Substitutions in a minibinder against a Sporomusaceae acetyltransferase

The starting design is a 79-residue minibinder that lays two helices against an acetyltransferase from Sporomusaceae. All structures and outcomes here come from computation, and none from experiment.

Target sequence: MRKLLILGAGGHAKVLLEAAEQMGLWSDFAFLDDVASGNVHGYPIVGSLKDAAALTARFHEAIVGIGNNQTRMFWHDFLLENQYNIPSVIHPSSVISPSALLGKGCAVFAQAVVNADAFIGDSVILNTACSVDHDCVIEAAVHIAPGARLAGGVCAAKEAWVGLNSCVNVGLKIGRQAVVGAGAVVIKNVEEKTTVVGVPAHPIKP

Starting binder sequence: SDEDERIDAFKFFWQLANRIRNPEYKARARQIFVDFQRAIRRVDRDDRLSEREKRRRRRQLTRDFVREMERVVREAARQ

This is the structural model for those sequences.
């Protein structure tokens, strides 16, 4: 009987829960959150995030269901240090090439597509209906937002955010912790820790 | 920048690994890639290290990664 512990109880965690239910691999769920109490869709919130350190024997498997990239990365590594198995949650309607490599603790939501020889690092969110084309390198804790399109050979570096319905042209680099704004059309490399918006995408001041 | 150069190297070696036809060597190259990513994260997360020490450790890991990848690619080419 497999049980899944989900760290976080917000909007992302709800979508993650429903995707995990669709997989049919777990018989029970529980949540940890630092603020919320009660239940998430009928499953209990059983403590704060740090309580994961004491729950490994009760919940052999855990995944981080937190949208913020840096926070998700921190708790993902916390789970590794506490000897959890960290499965990826993959909605059955997604399409993942058999030649792609998928890391631990990823969330792959409905209708997401991952093409040939793509690398997907640990704790990546591939959100609803996004596409990651051939030979892309998506590093740890990146979030590819709903409907976003990465052309072939794109690299999105650690903790980057590729925004809702944006697109990134062939072979481009999206730097660490960079943000691509919703609807942006990226035709040039994006520097680390910058935000780009628009058509064509251009940097904006912080 | 050092980060930009790291990304370029990473993209290059990922593409190179994917061109390996022999499945055993391809899997080995891709595992080296995964191990490198995780090792870099362990350095970045280590609060006992100064930023200067982190840069030194990251450079060392990168050199080892390049050496291991070049070896696997050369061995695969002889197949």
């Amino acid at each position: 009987m497999r049980k899944l512990l989900i760290l976080g109880a917000g909007g992302h965690a709800k979508v993650l829960l429903e995707a995990a239910e669709q997989m049919g691999l777990w018989s029970d769920f529980a949540f940890l959150d630092d603020v919320a109490s009660g239940n998430v869709h009928g499953y209990p919130i059983v403590g704060s995030l740090k309580d994961a350190a004491a729950l490994t024997a009760r919940f052999h498997e855990a995944i981080v269901g937190i949208g913020n990239n840096q926070t998700r990365m921190f708790w993902h590594d916390f789970l590794l240090e506490n000897q959890y198995n960290i499965p990826s949650v993959i909605h059955p309607s997604s399409v993942i090439s058999p030649s792609a490599l998928l890391g631990k603790g990823c969330a792959v939501f409905a209708q997401a597509v991952v093409n040939a020889d793509a690398f997907i690092g640990d704790s990546v969110i591939l959100n609803t209906a996004c596409s990651v084309d051939h030979d892309c390198v998506i590093e740890a804790a990146v979030h590819i937002a709903p409907g976003a399109r990465l052309a072939g050979g794109v690299c999105a570096a650690k903790e980057a955010w590729v925004g809702l319905n944006s697109c990134v042209n062939v072979g481009l680099k999206i730097g660490r912790q960079a943000v691509v704004g919703a609807g942006a059309v990226v035709i040039k490399n994006v520097e680390e820790k910058t935000t780009v918006v628009g058509v064509p995408a251009h940097p904006i001041k912080p | 920048s050092d980060e930009d150069e790291r990304i370029d190297a990473f993209k290059f070696f990922w593409q190179l690994a994917n061109r390996i036809r022999n499945p055993e060597y391809k899997a080995r190259a891709r595992q080296i890639f995964v191990d490198f990513q995780r090792a870099i994260r362990r350095v970045d997360r280590d609060d006992r290290l100064s930023e200067r020490e982190k840069r030194r450790r990251r450079r060392q890991l990168t050199r080892d990664f390049v050496r291991e990848m070049e070896r696997v690619v050369r061995e695969a080419a002889r197949q």

On binder helix 1, Ile7, Phe10 and Trp14 cover a largely nonpolar stretch of the target that includes Leu101, Phe119, Val137 and Cys155. Helix 2 runs from the target's Asp117 toward its Asp77 and Glu81, making mostly charged contacts. Each mutant is built on and compared with the reference, meaning the best design so far, initially the starting one.

1. Q: What does p.Glu3Asn + p.Asn18Arg do? On binder helix 1, Glu3 lies near the like-charged target Glu192, while Asn18 rests against target Asp117 and hydrogen-bonds to its backbone. A: The mutant is a far poorer predicted binder and is dropped. Asn3 hydrogen-bonds to Glu192 and Arg18 forms a salt bridge with target Asp135, but the backbone bond to Asp117 disappears, as does binder Lys26's salt bridge to that residue. Weaker anchoring at Asp117 may outweigh the gains, though either substitution could be responsible.

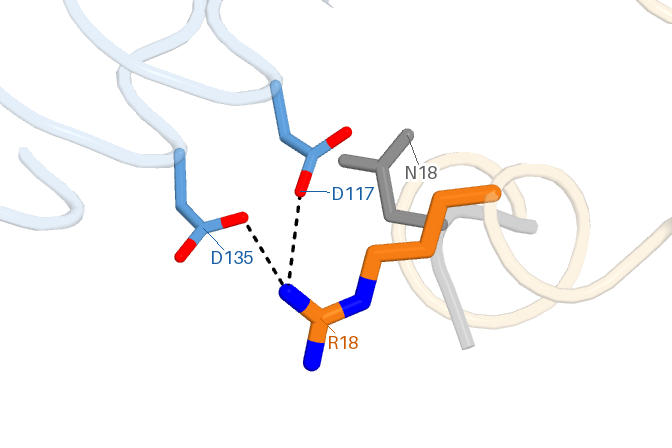
Binder p.Asn18Arg beside target Asp117 and Asp135, with the old side chain gray, the new one orange and target residues blue, as in all close-ups. The close-ups each come from a single predicted structure, whose polar contacts are dashed; the discussion ignores those that don't recur across predictions.

2. Q: How does p.Asp4Ser + p.Trp14Ile fare? Binder Asp4 forms a salt bridge with target Lys173. Binder Trp14 lies against target Leu101, Ala118, Phe119 and Val137 and hydrogen-bonds to the Asp117 backbone. A: Predicted affinity is much lower, and the reference stays. The mutant cannot be placed reliably on the target. Isoleucine has neither tryptophan's broad ring nor its side-chain hydrogen-bond donor, which makes it the likelier culprit, but the pair does not isolate it.

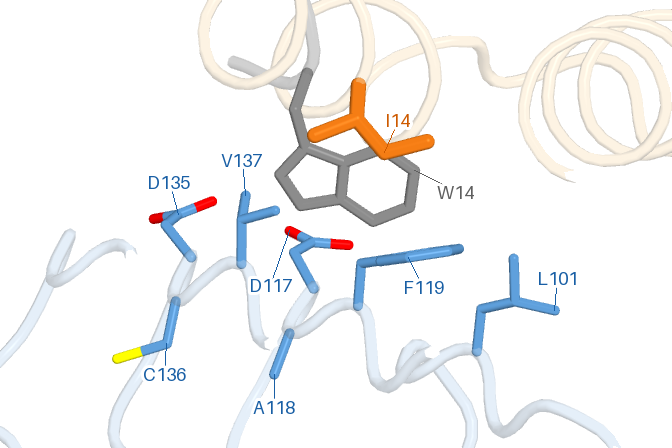
Binder p.Trp14Ile with target Leu101, Asp117, Ala118, Phe119 and Val137.

3. Q: What follows from p.Arg41Gln? Arg41, on binder helix 2, touches target Met73 and Asp122 and forms salt bridges with Asp77 and Asp122. A: The modelled interaction is essentially unchanged, so the substitution is not kept. Gln41 retains only the Met73 contact. Among other shifts, binder Arg45 pairs with target Asp77 and binder Asp44 with target Arg176, so neighbors may compensate for the missing charge.

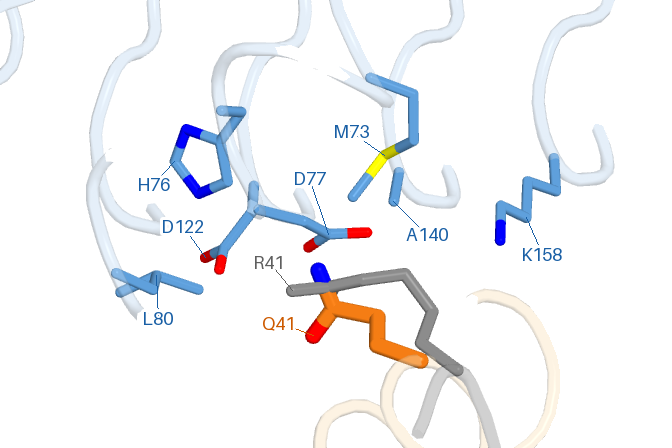
Binder p.Arg41Gln with target Met73, Asp77 and Asp122.

4. Q: What happens with p.Phe33His? Phe33, on binder helix 2, only grazes target Phe119. A: The substitution is expected to help, and this mutant becomes the reference. His33 is just as marginal a partner for Phe119. Elsewhere, binder Arg45 gains a salt bridge to target Asp77 and binder Lys26 loses its bridge to target Asp117. These contacts do not explain the improvement.

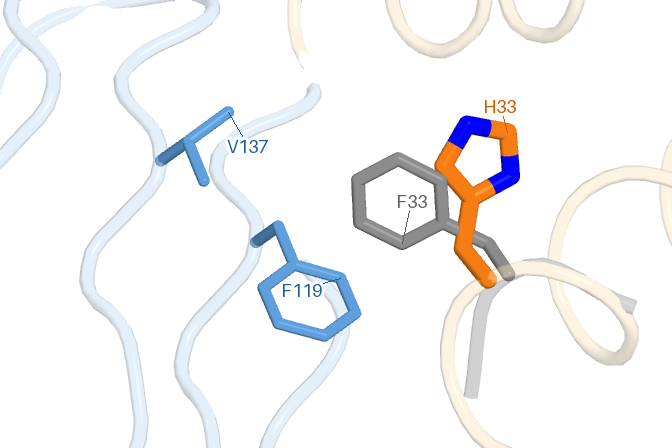
Binder p.Phe33His near target Phe119 and Val137.

5. Q: How does p.Lys11Gln + p.Arg45Tyr compare? In the reference, binder Lys11 hydrogen-bonds to the backbone of target Gly171, and binder Arg45 forms salt bridges with Asp77 and Glu81 on a target helix. A: The modelled interaction gets weaker, and neither substitution is retained. Gln11 bonds to the target Gly153 backbone instead, and Tyr45 leans on target Phe74. Some polar contacts appear elsewhere, but binder Ile7 leaves target Cys155. That loss, or taking a positive charge away from the acidic helix, could account for the result.

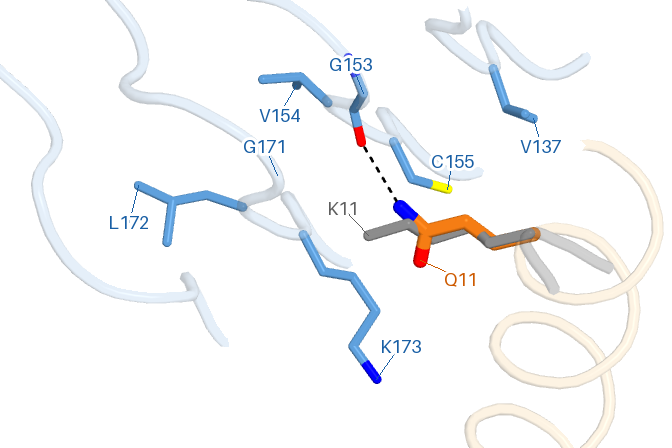
Binder p.Lys11Gln with target Gly153, Cys155 and Gly171.

6. Q: What is the effect of p.Asp8Glu + p.Arg30Gln? Asp8, on binder helix 1, pairs with target Lys173. Arg30, on helix 2, lies along target Leu101 and hydrogen-bonds to the Ser99 backbone. A: The pair is expected to hurt and is set aside. Glu8 keeps its charge but makes only faint contact with Lys173, while Gln30 still meets Leu101 without bonding to Ser99. Side-chain length may matter at both sites, although their effects cannot be separated.

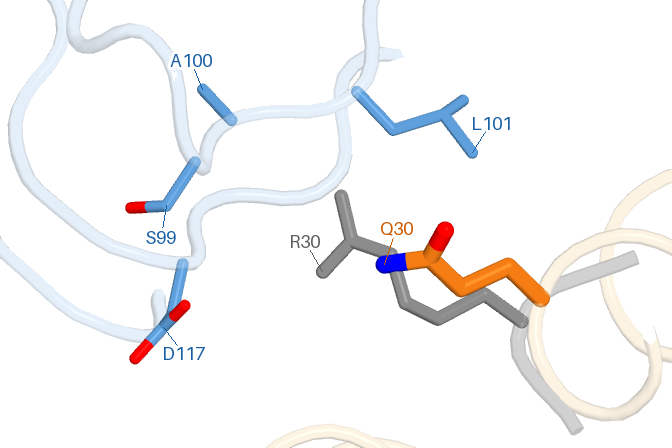
Binder p.Arg30Gln with target Ser99, Leu101 and Asp117.

7. Q: Where does p.Lys26Glu + p.Arg41Phe lead? Binder Lys26 now just brushes target Asp117, and binder Arg41 touches target Met73 while pairing with Asp77 and Asp122. A: Predicted affinity falls sharply, so the reference stands. Glu26 has no consistent partner, and Phe41 sits against Met73 and Asp77 without salt bridges. Glutamine gave up those bridges at little cost in mutant 3, so the likelier problems are a nonpolar ring against an acid, a new negative charge near Asp117, or both.

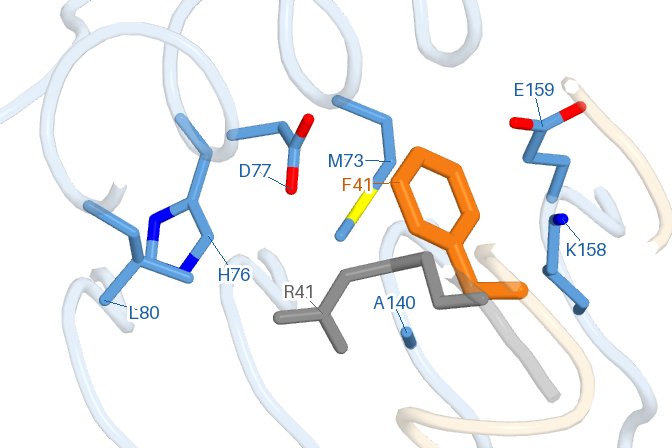
Binder p.Arg41Phe with target Met73, His76, Asp77 and Leu80.

8. Q: What does p.Arg41Gln do now that the binder carries His33? Arg41 again starts in contact with target Met73, Asp77 and Asp122. A: Predicted affinity is about the same, and arginine stays. Gln41 touches target Met73 and Ala140, and binder Asp44 once more pairs with target Arg176. Matching outcomes in two backgrounds suggest that position 41 can do without its charge if it remains polar.

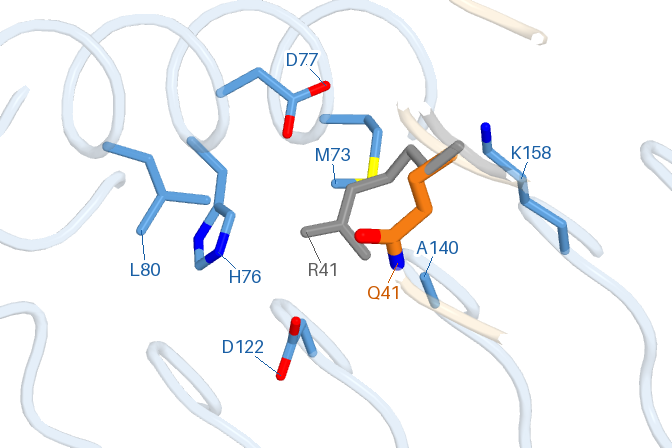
Binder p.Arg41Gln with target Met73, Asp77, Asp122 and Ala140.

9. Q: What comes of p.Ile7Phe + p.Lys11Thr? These residues are a turn apart on binder helix 1, with Ile7 against target Cys155 and Lys173, and Lys11 bonded to the target Gly171 backbone. A: This is a better predicted binder, and both substitutions enter the reference. Phe7 keeps the old partners and extends to target Glu139, Ala156 and Ala157. Thr11 nestles against target Val137 and Cys155, and binder Gln15 gains hydrogen bonds to the backbone of target Asp135 and Gly153. A broad ring beside a short side chain plausibly fits this surface more closely, but the credit belongs to the pair.

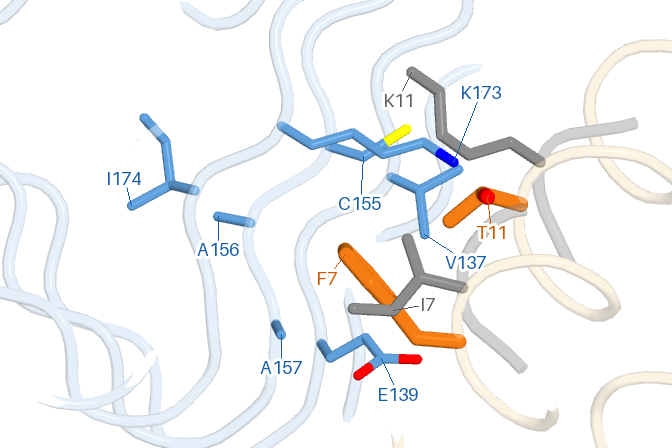
Binder p.Ile7Phe + p.Lys11Thr with target Val137, Glu139, Cys155, Ala156, Ala157 and Lys173.

10. Q: How does p.Glu3Pro + p.Ile40Leu turn out? Binder Glu3 now touches target Arg176 and pairs with Lys158, though it is also near the like-charged Glu139. Binder Ile40, on helix 2, skims target Lys158. A: Predicted affinity is lower, and the mutant is discarded. Pro3 still touches Arg176 but cannot form a salt bridge, and Leu40 makes no lasting target contact. Binder Arg6 also loses its bridge to target Glu139, so proline may unsettle the charge pairing at the start of helix 1. A contribution from Leu40 cannot be excluded.

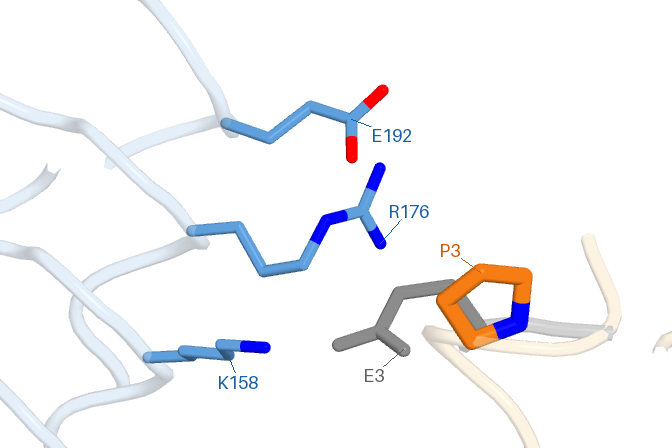
Binder p.Glu3Pro with target Lys158, Arg176 and Glu192.

11. Q: What does p.Trp14Val do? Binder Trp14 still covers target Leu101, Ala118, Phe119 and Val137 and bonds to the Asp117 backbone. A: The modelled interaction gets much weaker, and tryptophan stays. As with mutant 2, no dependable binding arrangement emerges, but this time position 14 changes alone. A small branched side chain probably can neither fill the patch nor replace the hydrogen bond that helps orient the helix.

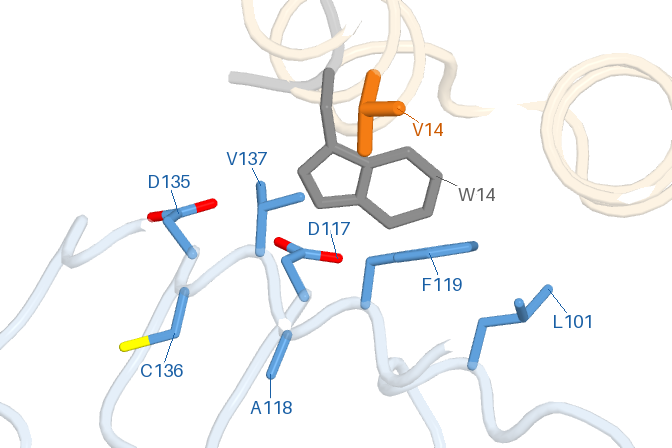
Binder p.Trp14Val with target Leu101, Asp117, Ala118, Phe119 and Val137.

12. Q: What about p.Phe7Leu + p.Arg30Gln? Binder Phe7 spans target Glu139, Cys155, Ala156, Ala157 and Lys173. Binder Arg30 touches target Leu101, bonds to the Ser99 backbone and here also pairs with Asp117. A: The pair is expected to hurt greatly and is not adopted. Leu7 reaches only Cys155 and Ala157, Gln30 keeps only Leu101, and binder Thr11 slips off target Val137. Both helices appear to lose support. Gln30 also featured in the milder decline of mutant 6, which hints that losing the ring adds to the damage, though the backgrounds differ.

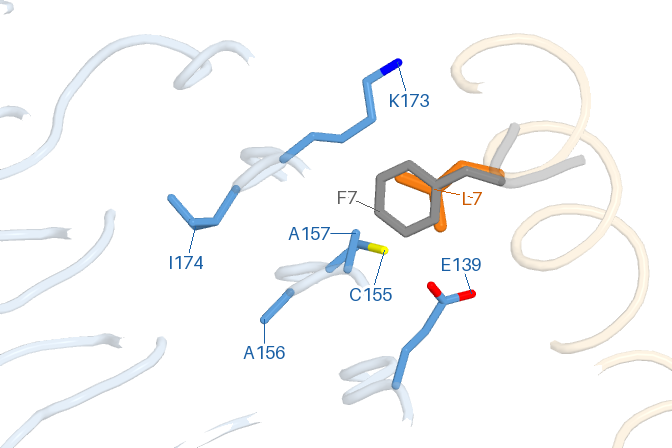
Binder p.Phe7Leu with target Glu139, Cys155, Ala156, Ala157 and Lys173.

13. Q: How does p.Gln37Asp + p.Arg38Tyr perform? On binder helix 2, Gln37 touches target Phe119 and hydrogen-bonds to Glu139, while Arg38 sits near the like-charged target Lys104. A: The modelled interaction gets stronger, making this mutant the reference. Asp37 forms a salt bridge with target Lys158, which binder Asp44 gives up. Tyr38 hydrogen-bonds to target Asp122 and carries no charge to repel Lys104. Better charge matching is a reasonable explanation, with each substitution's share unknown.

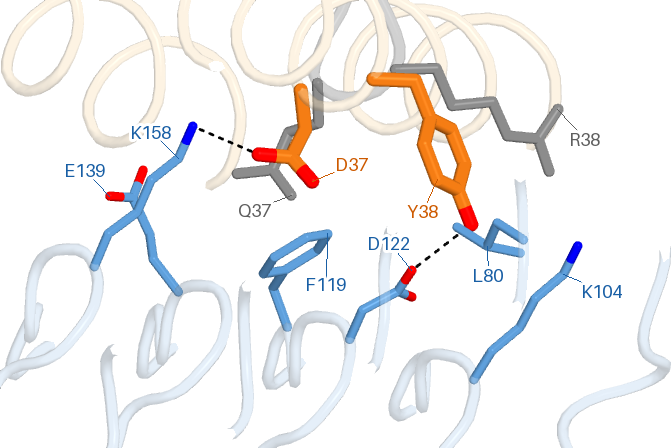
Binder p.Gln37Asp + p.Arg38Tyr with target Lys104, Phe119, Asp122, Glu139 and Lys158.

14. Q: What results from p.Arg6Tyr? Arg6, on binder helix 1, forms a salt bridge with target Glu139 while lying near the positive target Lys158. A: The mutant is a poorer predicted binder, so arginine remains. Tyr6 hardly reaches Glu139, and target Lys158 switches from binder Asp37 back to Asp44. Arginine's attraction to Glu139 seems to be worth more than any repulsion from Lys158 costs.

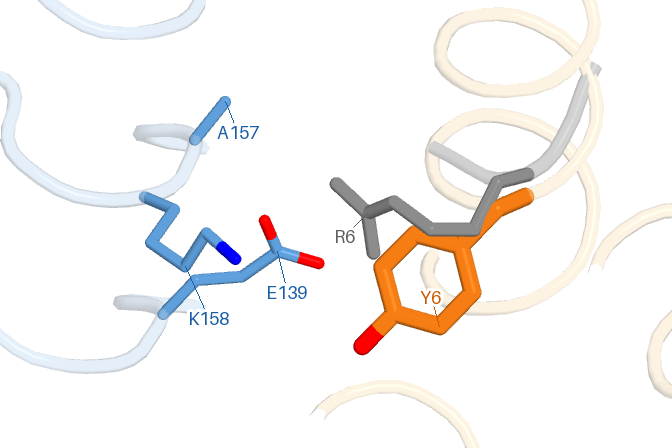
Binder p.Arg6Tyr with target Glu139, Ala157 and Lys158.

15. Q: What does p.Glu3Asp + p.Arg6Asp do? Binder Glu3 rests against target Arg176, near the acidic Glu139 and Glu192, and binder Arg6 pairs with Glu139. A: Predicted affinity drops, and the reference is unchanged. Neither aspartate holds a stable contact with the target. Both may be too short, and Asp6 also has the wrong charge for Glu139, consistent with the cost of removing arginine in mutant 14.

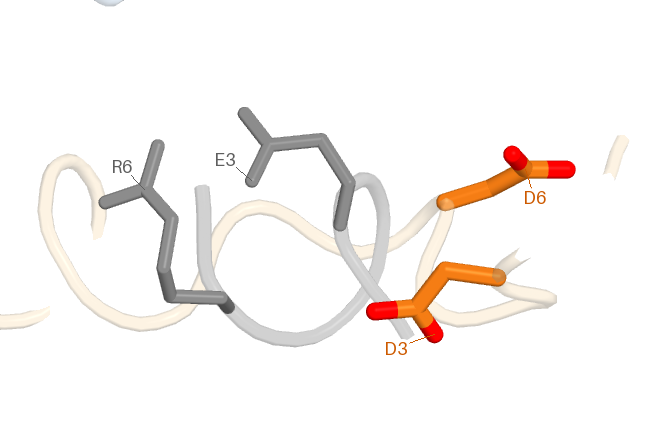
Binder p.Glu3Asp + p.Arg6Asp, with the old binder overlaid on the new pose and no target residue near enough to be drawn.

The best design overall is mutant 13, which carries p.Ile7Phe + p.Lys11Thr + p.Phe33His + p.Gln37Asp + p.Arg38Tyr. It is a far better predicted binder than the starting design, and its interface is modelled with confidence.

Final binder sequence: SDEDERFDAFTFFWQLANRIRNPEYKARARQIHVDFDYAIRRVDRDDRLSEREKRRRRRQLTRDFVREMERVVREAARQ

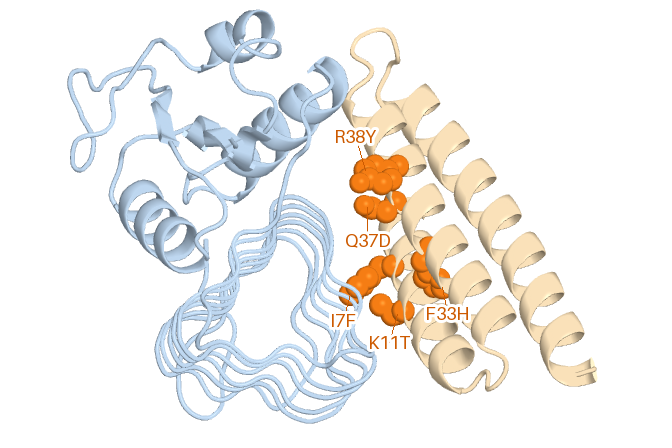
The whole final complex, with the target pale blue, the binder pale orange and side chains that differ from the start shown as orange spheres.

What does this target want from a binder? The predictions favor an aromatic core on helix 1. The clearest requirement is Trp14, covering target Leu101, Ala118, Phe119 and Val137 while bonding to the Asp117 backbone. Beside it, they favor Phe7 together with a short Thr11 over the target surface around Cys155, with binder Phe10 meeting Phe119 and Val137.

Around that core, they favor polar side chains of suitable charge and reach. Binder Arg6 should face target Glu139, and Asp37 with Tyr38 suits target Lys158 and Asp122. On the less direct evidence of paired substitutions, it is worth keeping binder Asn18 and Arg30 by target Asp117 and Ser99, Asp8 by Lys173, and Arg45 by the acidic helix. Position 41 accepts arginine or glutamine, and histidine is preferred to phenylalanine at 33 for reasons the contacts leave open.

Above all, the predictions argue against small branched residues at binder position 14, and also against removing the positive charge at 6. They call for caution with leucine at 7, proline or aspartate at 3, and glutamate at 26 combined with phenylalanine at 41.